# Designing a minibinder against a barstar domain-containing protein

The target is a bacterial protein containing a barstar (barnase inhibitor) domain. Its binding site combines acidic and aromatic side chains, spread over helices, strands and loops. All structures and binding effects described here are inferred by computation, not observed in experiments.

Target sequence, possibly a single domain: MKDFYVGFEGEPEIRFVVNGVGVPEQVLRIWDGYFDAIVERIELESGQWTGLALPYHLHEGWYDGAPWKVPDLVHVLGQWRRIRTAGLSPQCLEVHAAVLELLNTAVECNAEVWISEE

Starting binder, 91 residues: SEQDKERLRHIFLKLQRLRPFLLMLIKKYRDKDVRRYFKRILRRVEKYLRKVKRLMNKEEKEKKEIDKIIREANDLFREFKERYKKIKKEE

Here is the predicted structure of the unmutated complex.
């Protein structure tokens, strides 16, 4: 299991959790800084924040610590896939790829994905 | 180190993003004590922005200095999150 939080103890951690019937629970740990660097690149769609970008920019679940269920996984997978990666650090590139793999697995298995900040 | 530079850049941007959120909260809440609290947090955020910026611009930085400022800024975020959570419940 990939862990992108080692070395950042005491700083915020983002967790992606995959849950589904007959699907082993999968947890991805990410330093908040890697997550922010990637998610801030998600562009407006028709002048609006959509998918993952909406709760991120509204700060829903981020400032009250509640886990947040990813809506419309297929849309979010596409959204994540379209993120421009030029200029991302090698570590951020690995994080982007790991999240992409996790989202793809969740779509294929018809599972849920939950995001939280610890 | 390179990782420490990333940590400083991240906390700087995170502090910058908290500013407009605090400004929105100051406009949202009518209770004068609540607004005063958010204004006080805003002033602390601006103080930390200056401190982090100065440290980012230094040619030589000690890890202890970096760890201290990042810890203090994250403590501010935790304090704010706990207080904001309570303020929201009072609505």
């Amino acid at each position: 299991m990939k862990d992108f939080y080692v070395g950042f103890e005491g700083e915020p951690e983002i967790r992606f959790v995959v849950n589904g019937v007959g699907v082993p629970e999968q947890v991805l740990r990410i330093w908040d800084g890697y997550f922010d660097a990637i998610v801030e690149r998600i562009e407006l769609e028709s002048g609006q924040w959509t998918g993952l970008a909406l709760p991120y920019h509204l700060h829903e679940g981020w400032y009250d610590g509640a886990p947040w269920k990813v809506p419309d996984l297929v849309h979010v997978l596409g959204q994540w896939r379209r993120i421009r990666t030029a200029g991302l650090s090698p570590q951020c590139l690995e994080v982007h790829a790991a999240v992409l793999e996790l989202l793809n697995t969740a779509v294929e298995c018809n599972a849920e994905v939950w995001i939280s900040e610890e | 180190s390179e990782q420490d530079k990333e940590r400083l850049r991240h906390i700087f941007l995170k502090l910058q993003r908290l500013r407009p959120f605090l400004l929105m909260l100051i406009k949202k809440y009518r209770d004068k004590d609540v607004r005063r609290y958010f204004k006080r947090i805003l002033r602390r955020v601006e103080k930390y922005l200056r401190k982090v910026k100065r440290l980012m611009n230094k040619e030589e930085k000690e890890k202890k200095e970096i760890d201290k400022i990042i810890r203090e800024a994250n403590d501010l975020f935790r304090e704010f999150k706990e207080r904001y959570k309570k303020i929201k419940k009072e609505e």

Target residues are labeled as such, and all others belong to the binder. At the start, binder helix 1 runs from target F8 and W31, past target D32, D36 and E40, to target H59 and Y63. Helix 3 adds contacts alongside it. Each candidate is built on and compared with the working design, the best one so far.

## Q3->M/R30->K/N57->D

Under these mutations, predicted binding is about the same. In helix 1, Q3 packs against target F8, and the greasier methionine also reaches target W31, without evident benefit. Position 30, in a loop, and position 57, in helix 2, make no lasting target contact before or after. The starting sequence remains the working design.

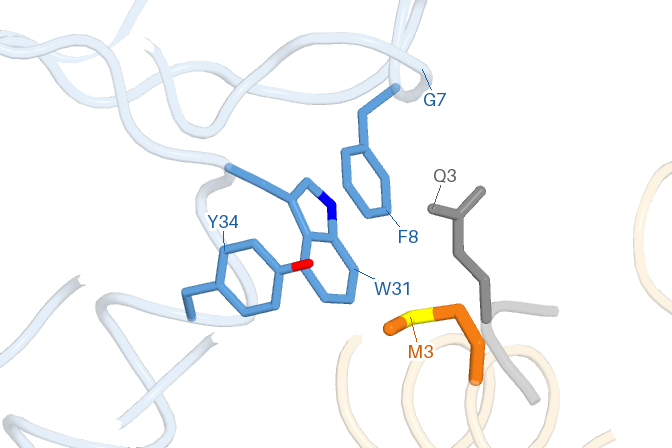
Q3->M near target F8 and W31, with the old side chain gray, the new one orange and target residues blue. Dashes in these pictures mark polar contacts in a single prediction; the discussion ignores those that don't recur across predictions.

## E2->L/K51->E/Y84->K

Taken together, these mutations are predicted to favor binding. Positions 2 (helix 1) and 51 (helix 2) stay off the target. In helix 3, Y84 grazes target Y63, whereas lysine grazes target H59. A positive charge may suit this acidic surface, but such faint contacts do not explain the gain. All three mutations are carried forward.

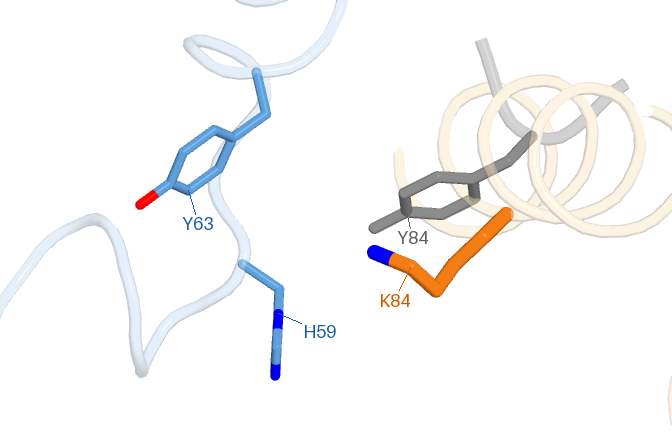
Y84->K beside target H59 and Y63.

## R7->M/K14->R/K85->M

Introducing this set sharply lowers predicted affinity, and no reliable bound arrangement emerges. In the working design, R7 lies against target F8 and W31 and forms a salt bridge with target E11. K14 pairs with target D32, and K85 brushes target D64. Methionine cannot replace the charge of R7, a plausible but unisolated cause. The set is dropped.

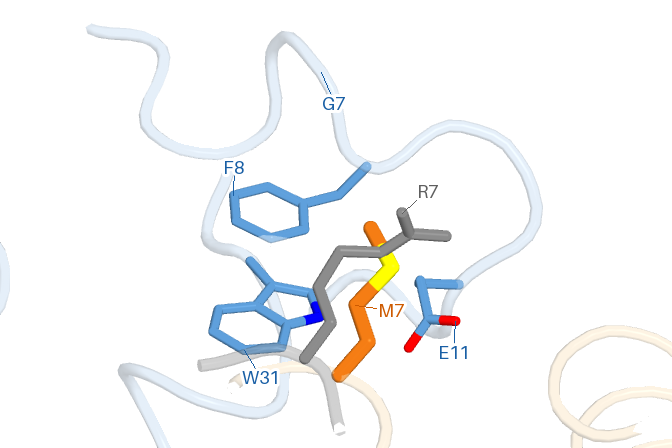
R7->M among target G7, F8, E11 and W31.

## E6->I/K84->S/K85->E

When these mutations are modeled, the complex is strongly destabilized and the binder's placement becomes uncertain. The original residues make only glancing contacts: E6 around target W31 and Y34, K84 with target H59, and K85 with target D64. Removing two lysines and putting an acid near target D64 may be electrostatically unfavorable. None is kept.

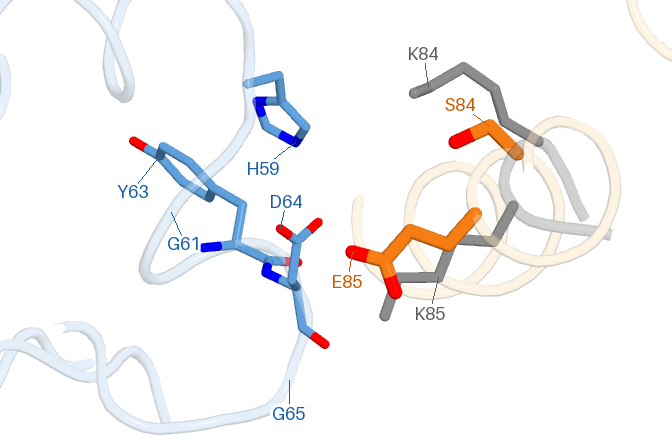
K84->S and K85->E near target H59, Y63 and D64.

## Q3->V/H10->N/R17->H

This helix 1 combination sends predicted binding far below the working design. V3 still packs on target F8. H10 covers target W31, D32, G33 and D36 and hydrogen-bonds to target D32. The smaller asparagine packs only on target W31 and G33, bonding to target D36 instead. H17 hydrogen-bonds to target E40 and Y56 but lacks arginine's salt bridge to target E40. Neutral hydrogen bonds seem a poor exchange for coverage and charge, and the candidate is rejected.

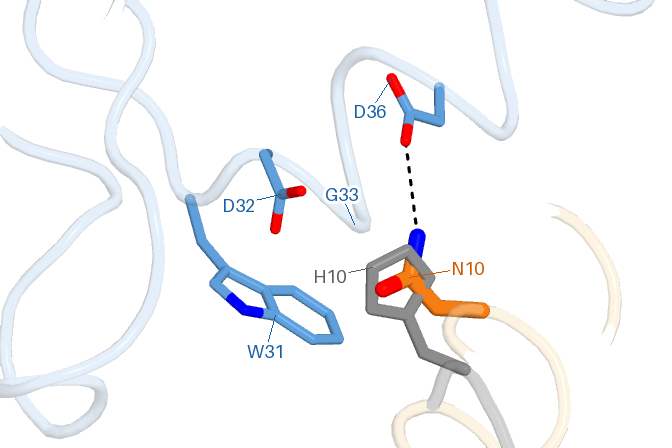
H10->N against target W31, D32, G33 and D36.

## E6->P/R7->G/K85->D

Under these mutations, predicted binding is much worse, with no dependable docking. Glycine removes the side chain that spans target F8, E11 and W31, while proline beside glycine probably disrupts helix 1. Aspartate at 85 would also bring a negative charge toward target D64. The working design stands.

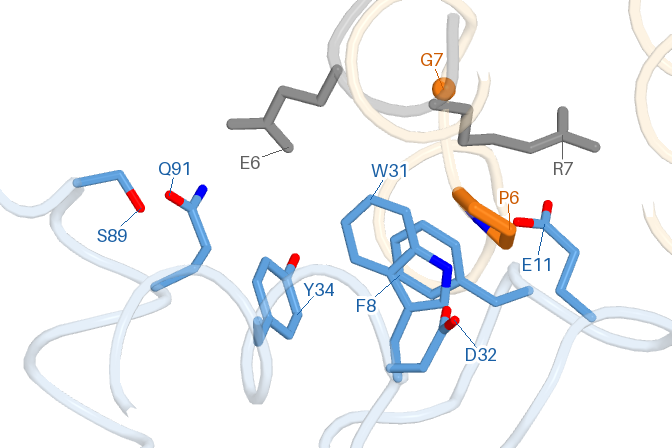
E6->P and R7->G laid onto the earlier design's pose, near target F8, E11 and W31.

## K14->S/R78->S/K84->S

As a group, these serines are predicted to disfavor binding strongly. S14 merely skims target D32 and D36, losing the salt bridge to target D32. In helix 3, positions 78 and 84 lose light contacts with target G10 and H59. R17 also trades its salt bridge to target E40 for hydrogen bonds to target Y63 and the backbone of target Y56. Short, neutral side chains likely serve this acidic site poorly. They are not retained.

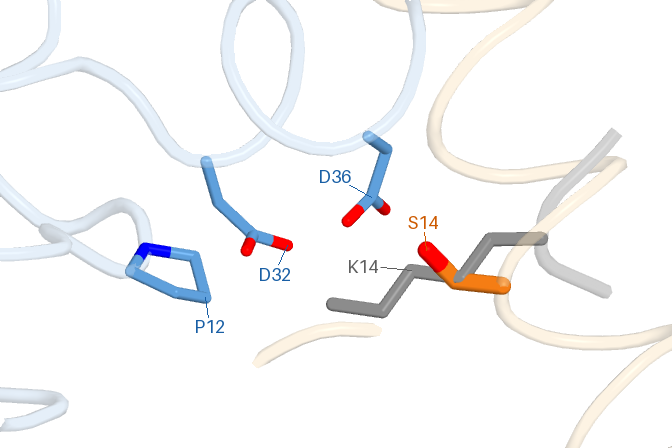
K14->S near target P12, D32 and D36.

## Q3->R/Q16->L/K81->H

Introducing these mutations greatly raises predicted affinity. R3 keeps the packing on target F8 and adds a hydrogen bond to the backbone of target G7. Position 16, also in helix 1, remains clear of the target.

In helix 3, H81 gives up lysine's salt bridge to target E117, but hydrogen-bonds to target H59 and packs on target H59 and Y63. Nearby, F21 gains contact with target L58, F80 with target H59, and K84 bonds to the backbone of target L58. A compact, polar ring may let this whole patch fit more closely, though no mutation's share is isolated. This becomes the working design.

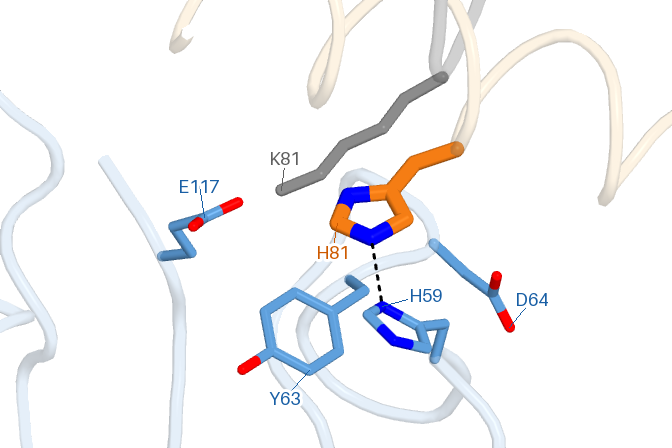
K81->H among target H59, Y63, D64 and E117.

## R3->K/L18->F/F77->E

In the model, this set strongly destabilizes the complex. K3 preserves the contacts with target G7 and F8, so the trouble probably lies elsewhere. L18 in helix 1 packs on target H59, but the bulkier phenylalanine does not, and F80 loses that contact too. In helix 3, F77 lightly touches target H59, whereas glutamate sits near the like charge of target E117. The set is discarded.

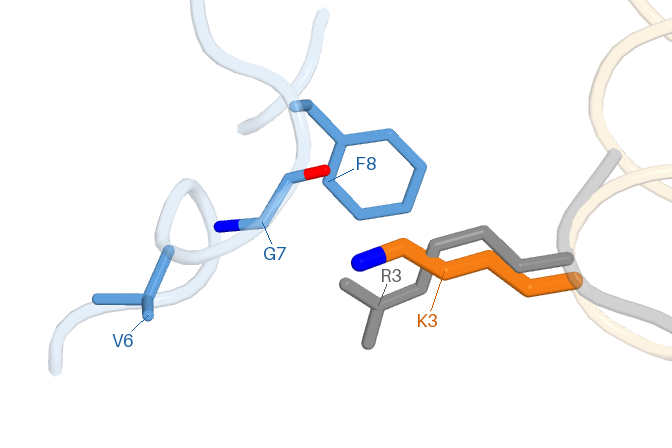
R3->K beside target V6, G7 and F8.

## E6->D/R17->P/F77->Y

Here predicted binding falls far below the working design. Proline loses the salt bridges from R17 to target D36 and E40 and probably distorts helix 1. The shorter D6 only grazes target W31, where E6 packs. R3 loses its backbone bond, and F21 leaves target L58 and H59. New contacts from Y77 to target H59 and from K85 to target D64 evidently do not compensate. Nothing is carried forward.

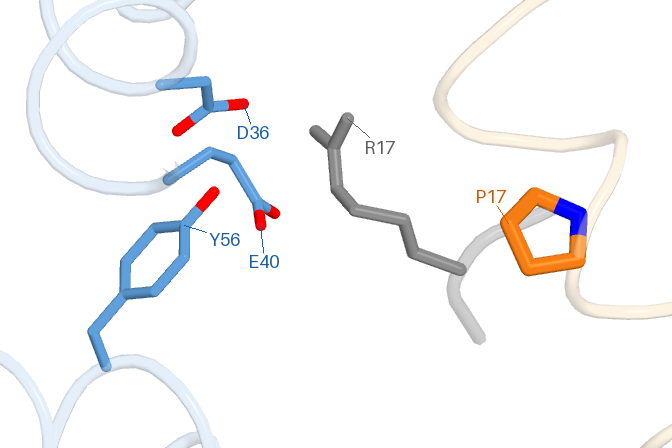
R17->P near target D36, E40 and Y56.

## R3->Q/L18->K/I70->H

Under these mutations, predicted binding is far worse, and the binder finds no convincing position. Glutamine undoes the change that brought a bond to target G7, yet earlier designs dock with Q3. More suspicion therefore falls on the polar replacements for L18, which packs on target H59, and helix 3's I70, which packs on target E11. The working design is unchanged.

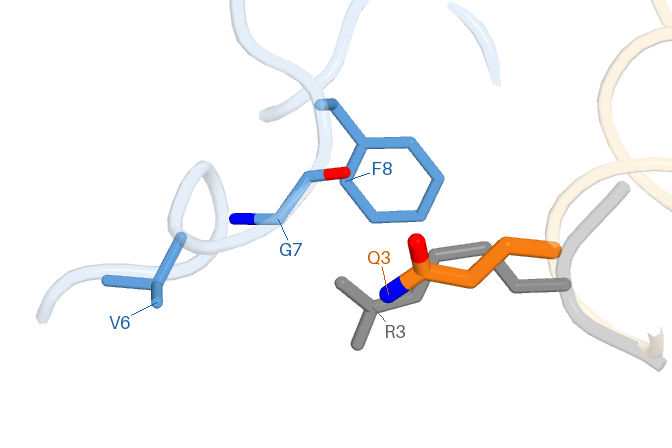
R3->Q beside target V6, G7 and F8.

## L18->M/F77->L/K84->M

Together, these mutations are predicted to weaken binding greatly. Methionine cannot reproduce K84's bond to the backbone of target L58 or its salt bridge to target E60. The binder shifts: M18 leaves target H59 and joins M84 and F21 on target Y63, while L77 makes no lasting contact. Links to target G7 and L58 disappear, despite new ones to target D36 and E117. Hydrophobic packing alone may not hold the earlier alignment. The candidate is dropped.

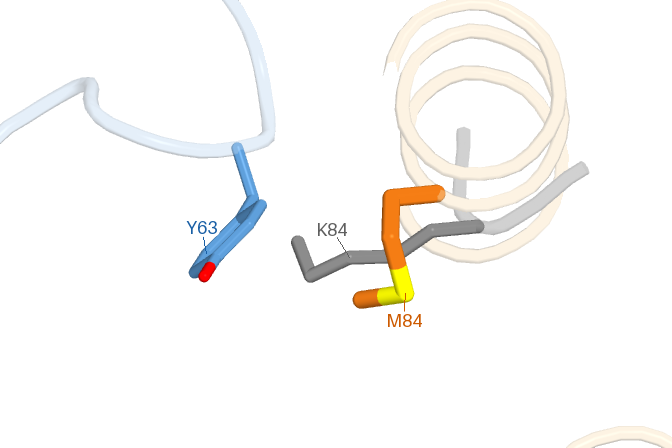
K84->M near target Y63, with the old binder laid onto the new pose.

## K5->E/H81->K/K84->Y

Introducing this set lowers predicted affinity substantially. Position 5 in helix 1 stays off the target. K81 regains the salt bridge to target E117 and packs on target Y63, but loses the contacts with target H59, as does F80. Y84 only brushes target L58 and H59, replacing two polar links. Loosening this patch is the likely cost, and the set is rejected.

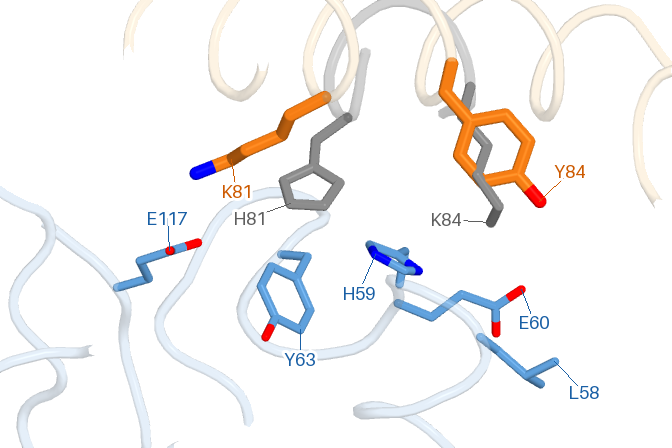
H81->K and K84->Y among target L58, H59, E60, Y63 and E117.

## R3->M/H81->K/K84->Y

When modeled, this combination also strongly destabilizes the complex. M3 packs on target F8 without bonding to target G7. K81 pairs with target E117, Y84 has no steady contact, and F80 again leaves target H59. H10 gains a bond to target D36, while E6 loses its packing on target W31. Two large losses sharing H81->K/K84->Y implicate that pair without separating its members. H81 and K84 stay.

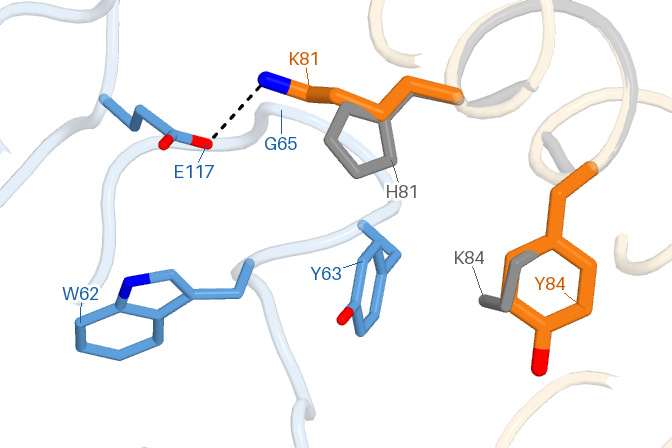
H81->K and K84->Y near target Y63 and E117, with the old binder laid onto the new pose.

## R7->Y/F21->L/H81->L

These mutations put predicted binding well below the working design, with no trustworthy bound structure. Tyrosine cannot form R7's salt bridge to target E11. Leucine offers less surface than F21 for target L58 and H59, and at 81 it cannot hydrogen-bond to target H59. Both ends of the interface probably suffer, and the set is not kept.

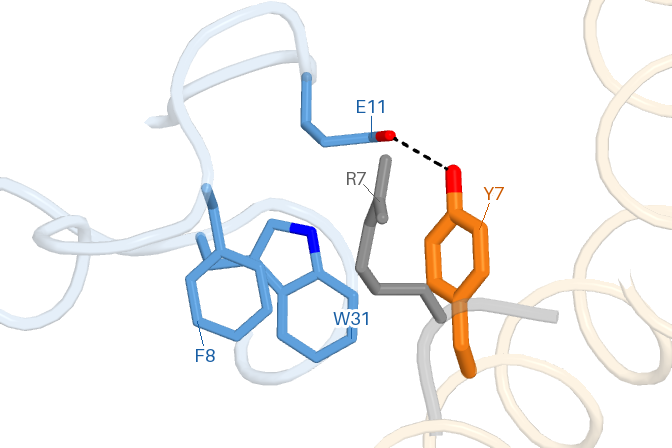
R7->Y among target F8, E11 and W31.

## L18->D/F21->Y/H81->N

Under this set, predicted binding is much worse, and the binding mode is again unresolved. All three original residues pack on target H59. Aspartate adds charge to that cluster, tyrosine adds a hydroxyl, and asparagine removes a ring. The patch may need to stay largely nonpolar and closely fitted. The candidate is rejected.

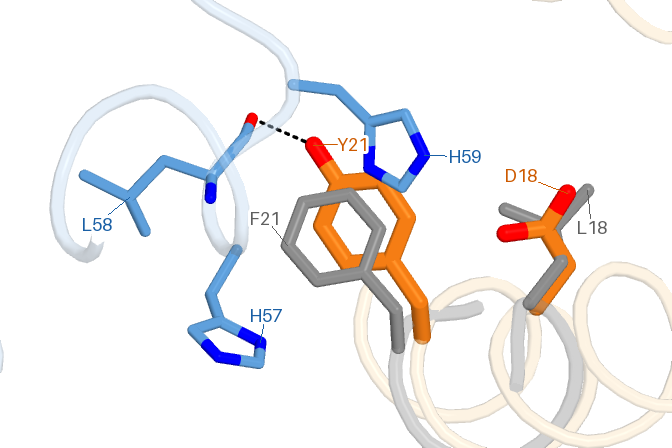
L18->D and F21->Y near target H57, L58 and H59.

## Final design and target preferences

The best design combines E2->L/K51->E/Y84->K with Q3->R/Q16->L/K81->H. It is predicted to bind far better than the start, with a confidently modeled interface.

Final sequence: SLRDKERLRHIFLKLLRLRPFLLMLIKKYRDKDVRRYFKRILRRVEKYLREVKRLMNKEEKEKKEIDKIIREANDLFREFHERKKKIKKEE

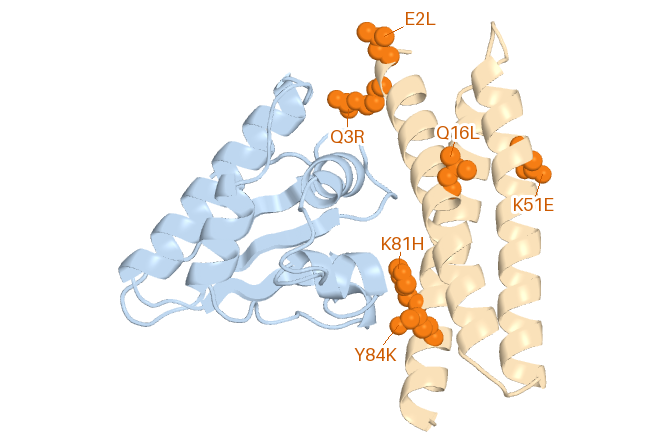
The final complex, with the target pale blue, the binder pale orange and side chains differing from the start as orange spheres.

Because the mutations come in sets, preferences at single positions remain inferences. Along helix 1, the predictions favor long, positive side chains: R3 at target G7 and F8, R7 at target E11, K14 at target D32, and R17 at target D36 and E40. Between them, H10 supplies a polar ring over target W31 and D32.

Around target H59, they favor hydrophobic L18, F21 and F80 together with the hydrogen-bonding ring of H81. K84 and K88 border this cluster and pair with target E60, while I70 and N74 rest on target E11 and P12.

The predictions argue against neutralizing the charged anchors, placing acids near target D64 or E117, putting proline or glycine in helix 1, and charging or reshaping the cluster around target H59.